Target, a PIN domain-containing protein from Methylocystis: MLDTNISSFIIRKASEPLKRHLEKTPPADLSVSVLTEAELRFGVAKTAHATNLARLVENFLSHVAILPWTSEAAAEYALLRCDPAAKGLSLTNMDMLIAAHARAAGAVLVTNDAALLKLAPIMKVVDWTRDS

Starting binder, a nanobody: QVQLVESGGGLVQAGGSLRLSCAASRRARNIGEMAWFRQAPGKEREFVAKIIWLKGITTYGDSVKGRFTISRDNAEYLVYLQMDSLKPEDTAVYYCAAILLSEVLLPSEEFDYWGQGTQVTVSS

Predicted structure:
Amino acid sequence: MLDTNISSFIIRKASEPLKRHLEKTPPADLSVSVLTEAELRFGVAKTAHATNLARLVENFLSHVAILPWTSEAAAEYALLRCDPAAKGLSLTNMDMLIAAHARAAGAVLVTNDAALLKLAPIMKVVDWTRDS
Amino acid sequence: QVQLVESGGGLVQAGGSLRLSCAASRRARNIGEMAWFRQAPGKEREFVAKIIWLKGITTYGDSVKGRFTISRDNAEYLVYLQMDSLKPEDTAVYYCAAILLSEVLLPSEEFDYWGQGTQVTVSS
């Protein structure tokens, strides 16, 4: 599951490590939360004269699986928000919702956010902007 | 490396139908989109149709919209072009093309892989 920052990176310009990871990924294994869709669509809606950005966002969204929010994701959010491993991290509510969605879906969260990467002890998280 | 093999071309009378097929190699698991293009003698290559592999979303060139249908067999890595109501102007070499998921997500103007082409001739 790609977070919003990685999704935005793909939309604007990729790094070489990001391209190499995408080359290894079957289309069916590439997903985003519906919450990432909401954030990307908000980014288009708030931008004046956003015809090119809108085109790029629609291209991205048409090529990835968009996972709906579920009651299981809501339960994972409650657990994550109370977890000591998340305490003191600079995570927004949206970041925690997306991380909880990845856990509920059994997905690896792909992010370059340093705070999200610190969740590694309690979930599968990787940075595709690096070759590891 | 993706290998693409077209088949189903031939001679048909105006108003007739043909179905083209394109077989992708087993290494095709990373395909983002597949497309059909055509080139008539002395003309530039023309976009005919494309399909987004994951979701089956289709797009058509204006000259073929309503007459041609692109479809896929996801399990067999096959793409079809159903060509109905054929006109002499549809006479061309038809090419199958593919772009990888990694390339289509990272905006590219070019398809990575091309077949050898199959001739379609529409007689009046």

The site centered on target Ser62 and His63, at the end of a helix, and ran across hydrophobic Ile10, Leu22 and Phe60 to Lys19, Glu23 and the Pro27 loop. All three binder CDR loops touched it. Numbering is sequential along each chain, with no antibody scheme. Every structure and outcome here was computed from a modeled interface, not measured.

Step 1 was p.Ile31Val/p.Val104His. Binder Ile31 in CDR1 had grazed target Pro27, while Val104 in CDR3 lay against target His63 and hydrogen-bonded through its backbone to Asn59. In brief, the prediction was much worse. No reliable pose emerged, so contacts could not explain the loss.

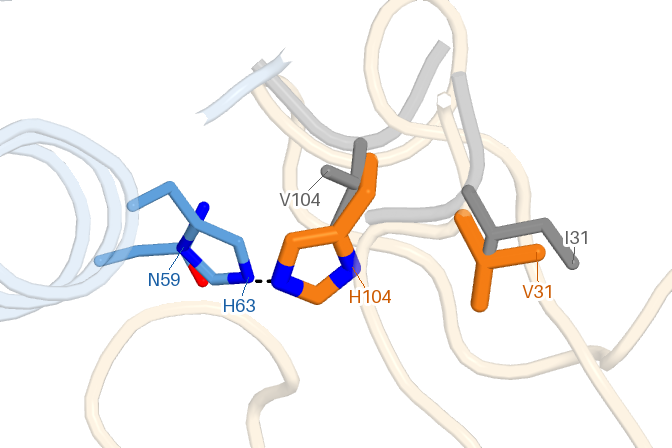
Substitutions p.Ile31Val/p.Val104His near target Asn59 and His63, with old side chains gray, new ones orange and target residues blue. In every panel, a dashed line is a polar contact in that particular model; a bond that most other predictions lack is treated as absent in the text.

Step 2 was p.Ile52Thr in CDR2, where isoleucine had rested on target Ser62 and His63. Predicted engagement was reduced relative to the working design. Threonine kept only His63, and binder Ile57 took up Ser62. The smaller side chain probably covered this helix end less well.

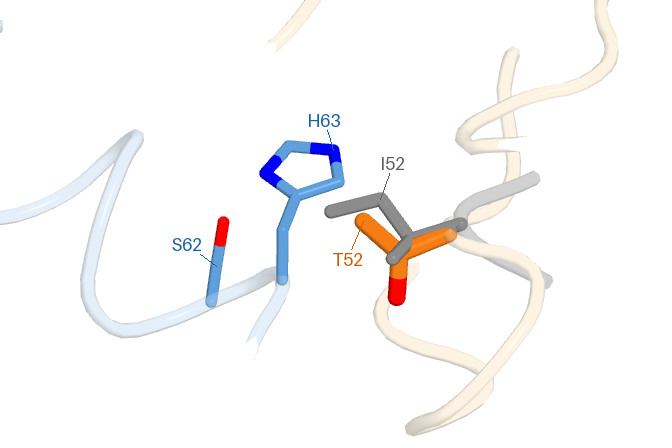
Substitution p.Ile52Thr beside target Ser62 and His63.

Step 3 was p.Gly32Ala/p.Leu105Phe. Binder Gly32 had brushed target His63, and Leu105 sat against target Ile10, Phe60 and His63. The predicted effect on binding went down as favorable, and both substitutions entered the working design. Each kept its partners, while binder Arg29 gained target Pro26 and binder Leu101 gained target Leu30. The ring may have filled the hydrophobic patch better, though alanine could have contributed.

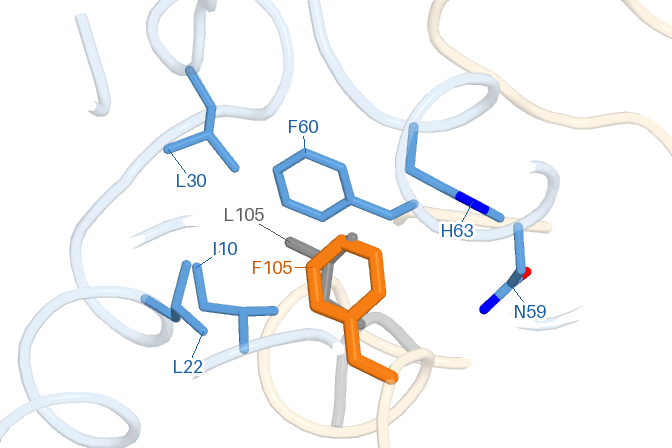
Substitution p.Leu105Phe among target Ile10, Leu22, Phe60 and His63.

Step 4 was p.Leu54Pro/p.Glu109Asp. Binder Leu54 had covered target Pro27, Ala28 and Val64, while Glu109 scarcely reached target Asn59. Introducing the pair gave much looser modeled binding. Proline met target His63 and Val64, aspartate held nothing steadily, and binder Ile52 and Lys55 lost their packing against target Ser62. Proline may have distorted CDR2.

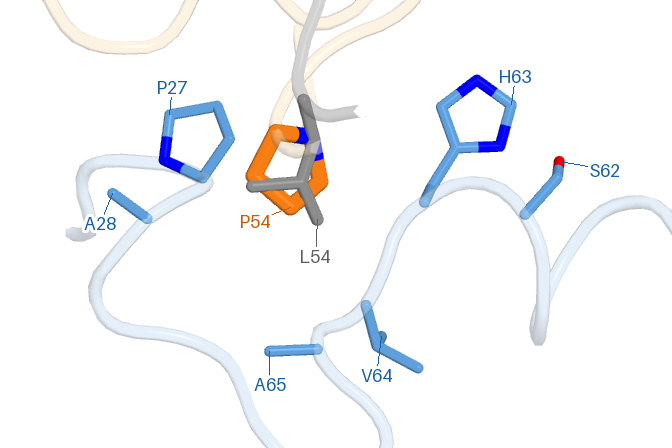
Substitution p.Leu54Pro near target Pro27, Ala28, His63 and Val64.

Step 5 was p.Asn30Leu in CDR1, where asparagine had hydrogen-bonded to the backbone of target Glu23. On a quick pass, it helped predicted binding, and it was kept. Leucine settled on target Thr25 and Pro26, suggesting that this loop rewarded nonpolar contact more than an exposed hydrogen bond.

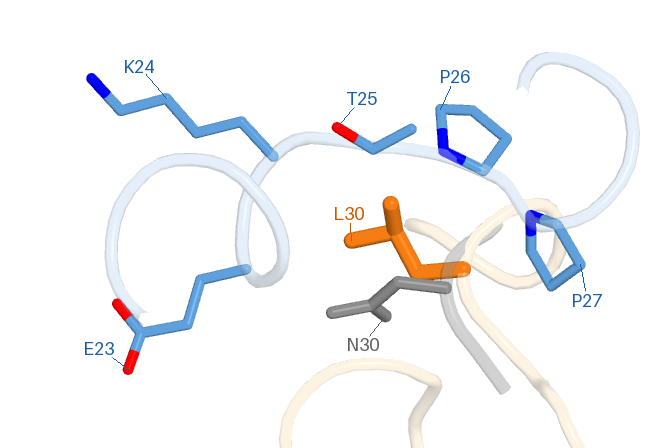
Substitution p.Asn30Leu beside target Glu23, Thr25 and Pro26.

Step 6 was p.Ala32Leu, where alanine had only skimmed target Pro27 and His63. Summed up, the prediction was far worse. Leucine reached target Pro27, but binder Leu54 and Leu101 both lost it. The added bulk probably displaced these neighbors.

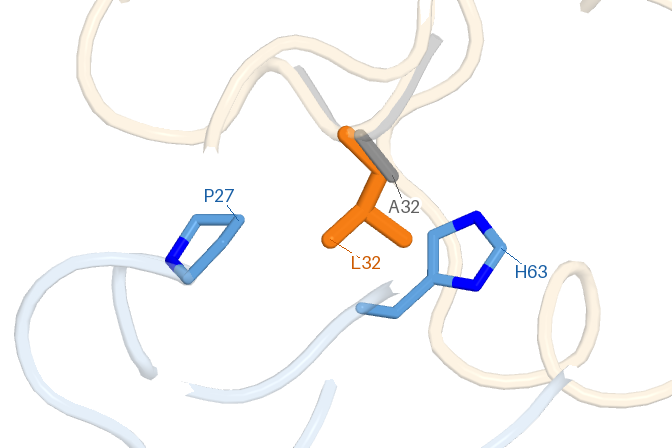
Substitution p.Ala32Leu with target Pro27 and His63.

Step 7 was p.Arg29Tyr/p.Ile52Pro. Binder Arg29 had touched target Pro26 and formed a salt bridge with target Asp29, while Ile52 covered target Ser62 and His63. Modeled engagement fell sharply. Tyrosine kept only Pro26, and proline made no lasting contact. Uncovering the helix end was a plausible cause, though the salt bridge was also gone.

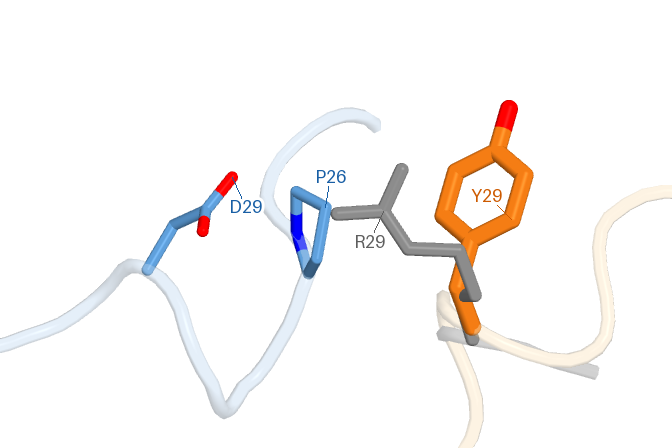
Substitution p.Arg29Tyr near target Pro26 and Asp29.

Step 8 was p.Ile31Leu/p.Val104Trp. Binder Ile31 had grazed target Pro27, and Val104 met target Asn59 and His63. The computed effect on binding was entered as unfavorable. Leucine held no steady contact, and the pose shifted, placing tryptophan among target Ile10, Lys13, Leu18 and Leu22 and pulling binder Arg29 and Leu30 off target Pro26. Tryptophan was probably too large for valine's place.

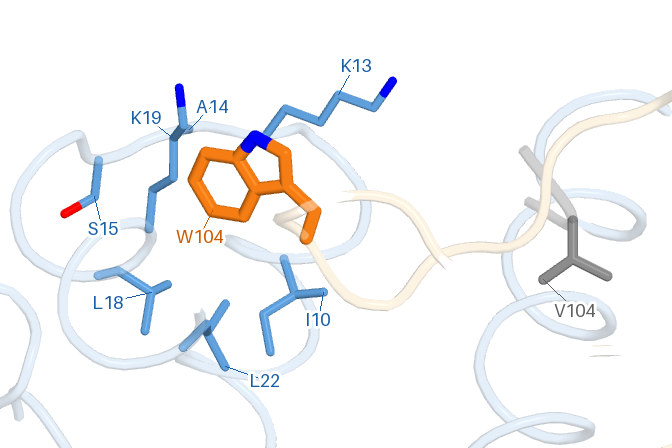
Substitution p.Val104Trp near target Ile10, Lys13, Leu18 and Leu22, with the old binder laid onto the new pose.

Step 9 was p.Arg29Met/p.Ile52Asn. Binder Arg29 had engaged target Pro26 and Asp29, and Ile52 target Ser62 and His63. With the pair introduced, predicted binding held about steady, and the working design stood. Methionine kept Pro26 without the salt bridge. Asparagine hydrogen-bonded to His63 and the Ser62 backbone, perhaps making up for lost packing.

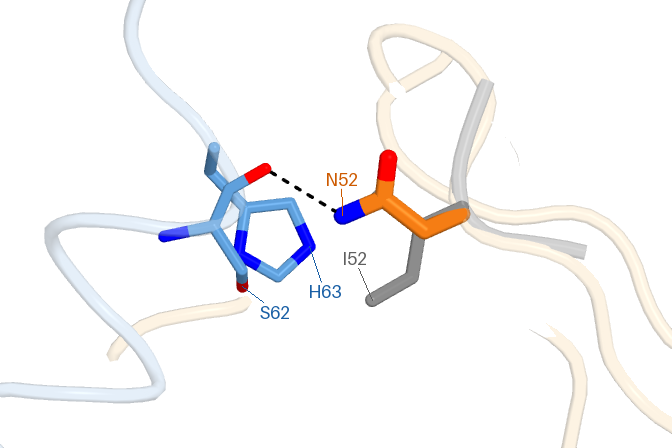
Substitution p.Ile52Asn beside target Ser62 and His63.

Step 10 was p.Ile57Lys/p.Phe105Leu. Binder Ile57 had brushed target Ser62, and Phe105 lay against target Ile10, Phe60 and His63. At a glance, the pair hurt modeled binding. Lysine found no stable partner, while leucine kept phenylalanine's. This fitted a preference for the ring, without isolating it.

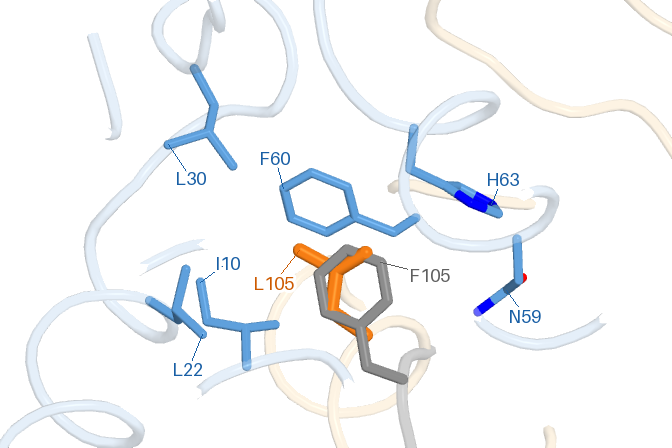
Substitution p.Phe105Leu among target Ile10, Phe60 and His63.

Step 11 was p.Leu101Phe/p.Ser102Pro in CDR3. Leucine had touched target Pro27 and Leu30, and serine target Leu22 and Glu23. In a word, the prediction was worse. Both positions kept their partners and phenylalanine added target His63, but binder Leu54 lost target Pro27 and His63. The ring may have crowded CDR2, or proline strained CDR3.

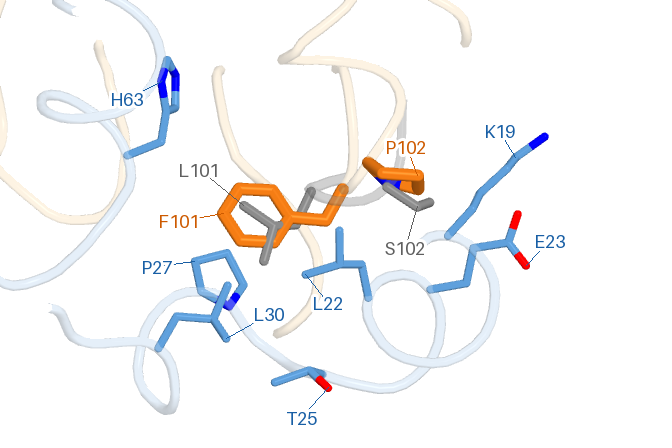
Substitutions p.Leu101Phe/p.Ser102Pro near target Leu22, Glu23, Pro27, Leu30 and His63.

Step 12 was p.Leu101Tyr/p.Phe105Met. Binder Leu101 had rested on target Pro27 and Leu30, and Phe105 on target Ile10, Phe60 and His63. Predicted engagement dropped far below the working design's. Those contacts persisted, and tyrosine also met target His63 and hydrogen-bonded to its backbone, while binder Glu33 lost its packing there. Crowding at 101 or losing the ring at 105 could have been responsible.

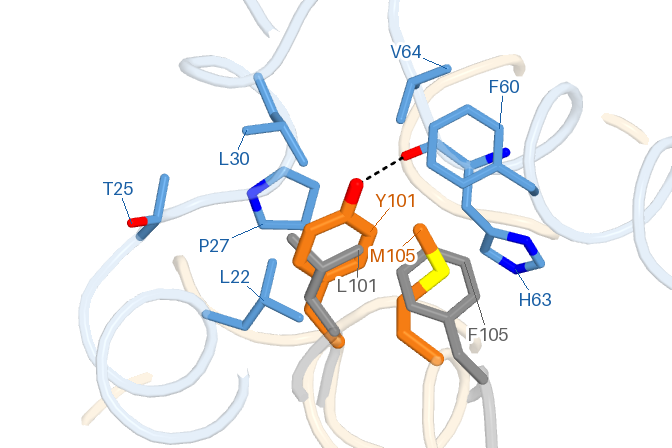
Substitutions p.Leu101Tyr/p.Phe105Met near target Pro27, Leu30, Phe60 and His63.

Step 13 was p.Ile52Asn/p.Leu54Val. Binder Ile52 had covered target Ser62 and His63, and Leu54 target Pro27, His63 and Val64. The expected effect on binding was noted as unfavorable. Asparagine bonded only to the Ser62 backbone this time, and valine missed Val64. Together they probably loosened the hold of CDR2.

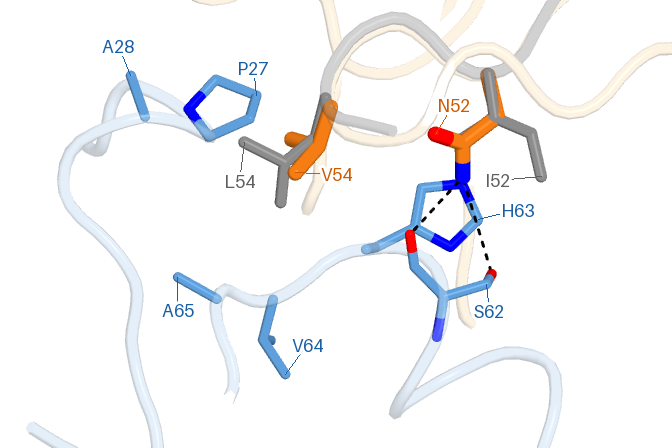
Substitutions p.Ile52Asn/p.Leu54Val near target Pro27, Ser62, His63 and Val64.

Step 14 was p.Arg29Glu/p.Leu106Tyr. Binder Arg29 had engaged target Pro26 and Asp29, while Leu106 hardly reached target Lys13. Introducing them gave tighter predicted binding, and both were carried forward. Glutamate kept only Pro26. Tyrosine lay against target Lys13, Lys19 and Leu22 and hydrogen-bonded to the backbones of Ala14 and Ser15. Binder Glu103 lost both its salt bridge to target Lys19 and its closeness to like-charged Glu23. Tyrosine's ring and hydroxyl seemed the likelier source of the gain, though it was not tested alone.

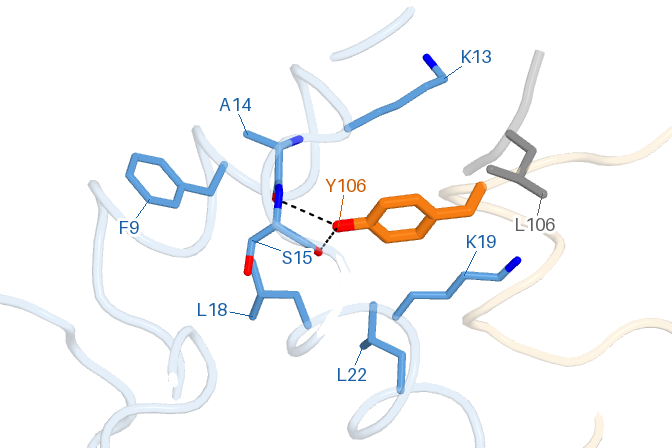
Substitution p.Leu106Tyr among target Lys13, Ala14, Ser15, Lys19 and Leu22.

Step 15 was p.Phe105Val/p.Tyr106Asp. Binder Phe105 had contacted target Ile10, Leu22, Phe60 and His63, and Tyr106 the target's Lys13 loop, Lys19 and Leu22. On a quick reading, the pair hurt computed binding. Valine retained only Ile10. Aspartate formed salt bridges with both lysines, which apparently could not replace the aromatic packing and backbone bonds.

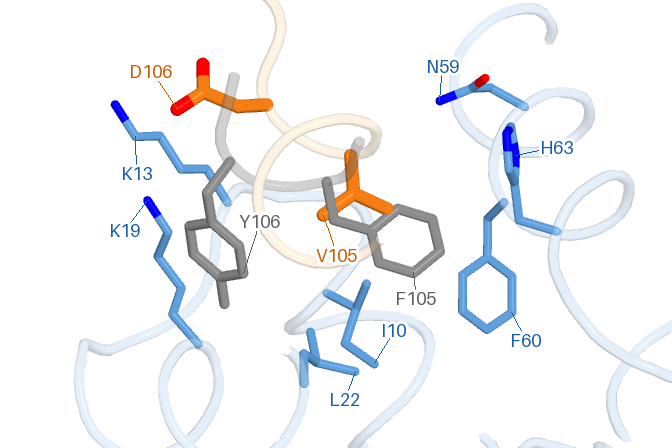
Substitutions p.Phe105Val/p.Tyr106Asp near target Ile10, Lys13, Lys19 and Phe60.

Step 16 was p.Leu30Trp/p.Val104Lys. Binder Leu30 had lain along target Lys24, Thr25 and Pro26, and Val104 against target His63. The prediction came down to one word: worse. Those contacts remained, and tryptophan added a hydrogen bond to the target Glu23 backbone, but binder Phe105 lost target Leu22. Either larger side chain may have disturbed the fit.

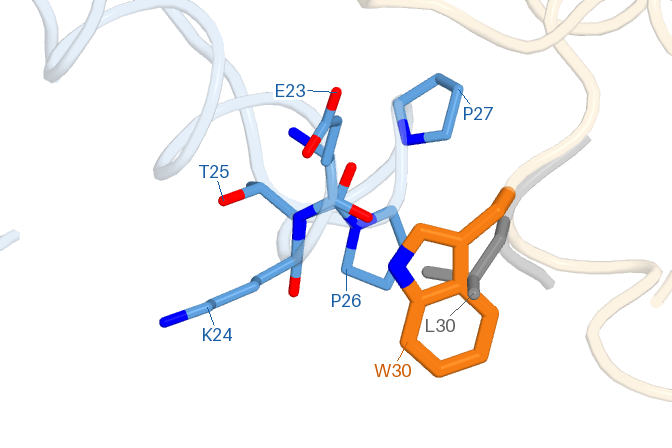
Substitution p.Leu30Trp beside target Glu23, Lys24, Thr25 and Pro26.

Step 17 was p.Leu54Tyr/p.Ser102Leu. Binder Leu54 had touched target His63 and Val64, and Ser102 target Leu22 and Glu23. Modeled engagement was reduced relative to the working design. The new tyrosine met only target Ala28, leucine traded target Leu22 for Lys19, and binder Tyr106 also lost Leu22. Extra bulk at either position was a plausible cause.

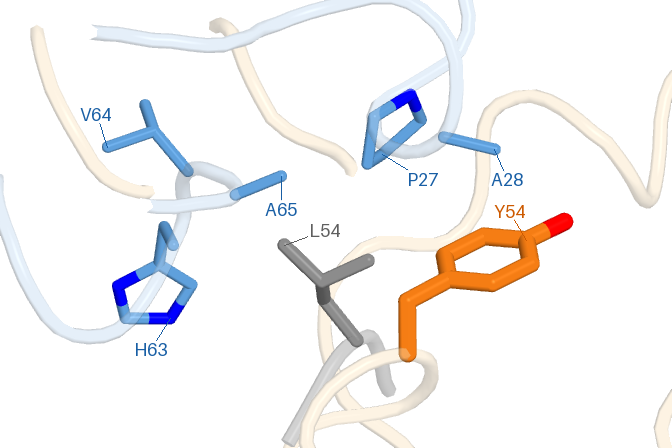
Substitution p.Leu54Tyr near target Ala28, His63 and Val64.

The best design carried p.Arg29Glu/p.Asn30Leu/p.Gly32Ala/p.Leu105Phe/p.Leu106Tyr. Its interface was confidently modeled, and it was predicted to bind far better than the start.

Final sequence: QVQLVESGGGLVQAGGSLRLSCAASRRAELIAEMAWFRQAPGKEREFVAKIIWLKGITTYGDSVKGRFTISRDNAEYLVYLQMDSLKPEDTAVYYCAAILLSEVFYPSEEFDYWGQGTQVTVSS

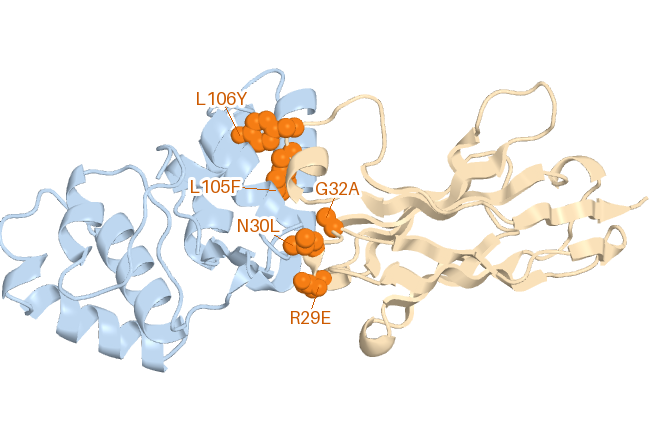
The final complex, with the target pale blue, the binder pale orange and side chains differing from the start as orange spheres.

The predictions favored an aromatic pair in the binder's CDR3: Phe105 on the target's hydrophobic patch, and Tyr106 lying against target Lys13 and Lys19 while bonding to loop backbone. In CDR1 they favored nonpolar Leu30 along the target's Pro26 loop and a small residue at 32, while the salt bridge from binder position 29 was dispensable. Around target His63 and Pro27, they favored medium aliphatic side chains at binder 52, 54, 101 and 104, although asparagine at 52 was tolerated in one pairing. Binder Glu33 and Lys55 supplied hydrogen bonds and were never varied.

Designs fared worse in the models with extra bulk at binder 32, 54, 101, 102 or 104, proline at 52, 54 or 102, or no ring at 105. Most of that evidence came from paired substitutions, so individual blame remained uncertain. New contacts often failed to pay when neighboring residues lost their own.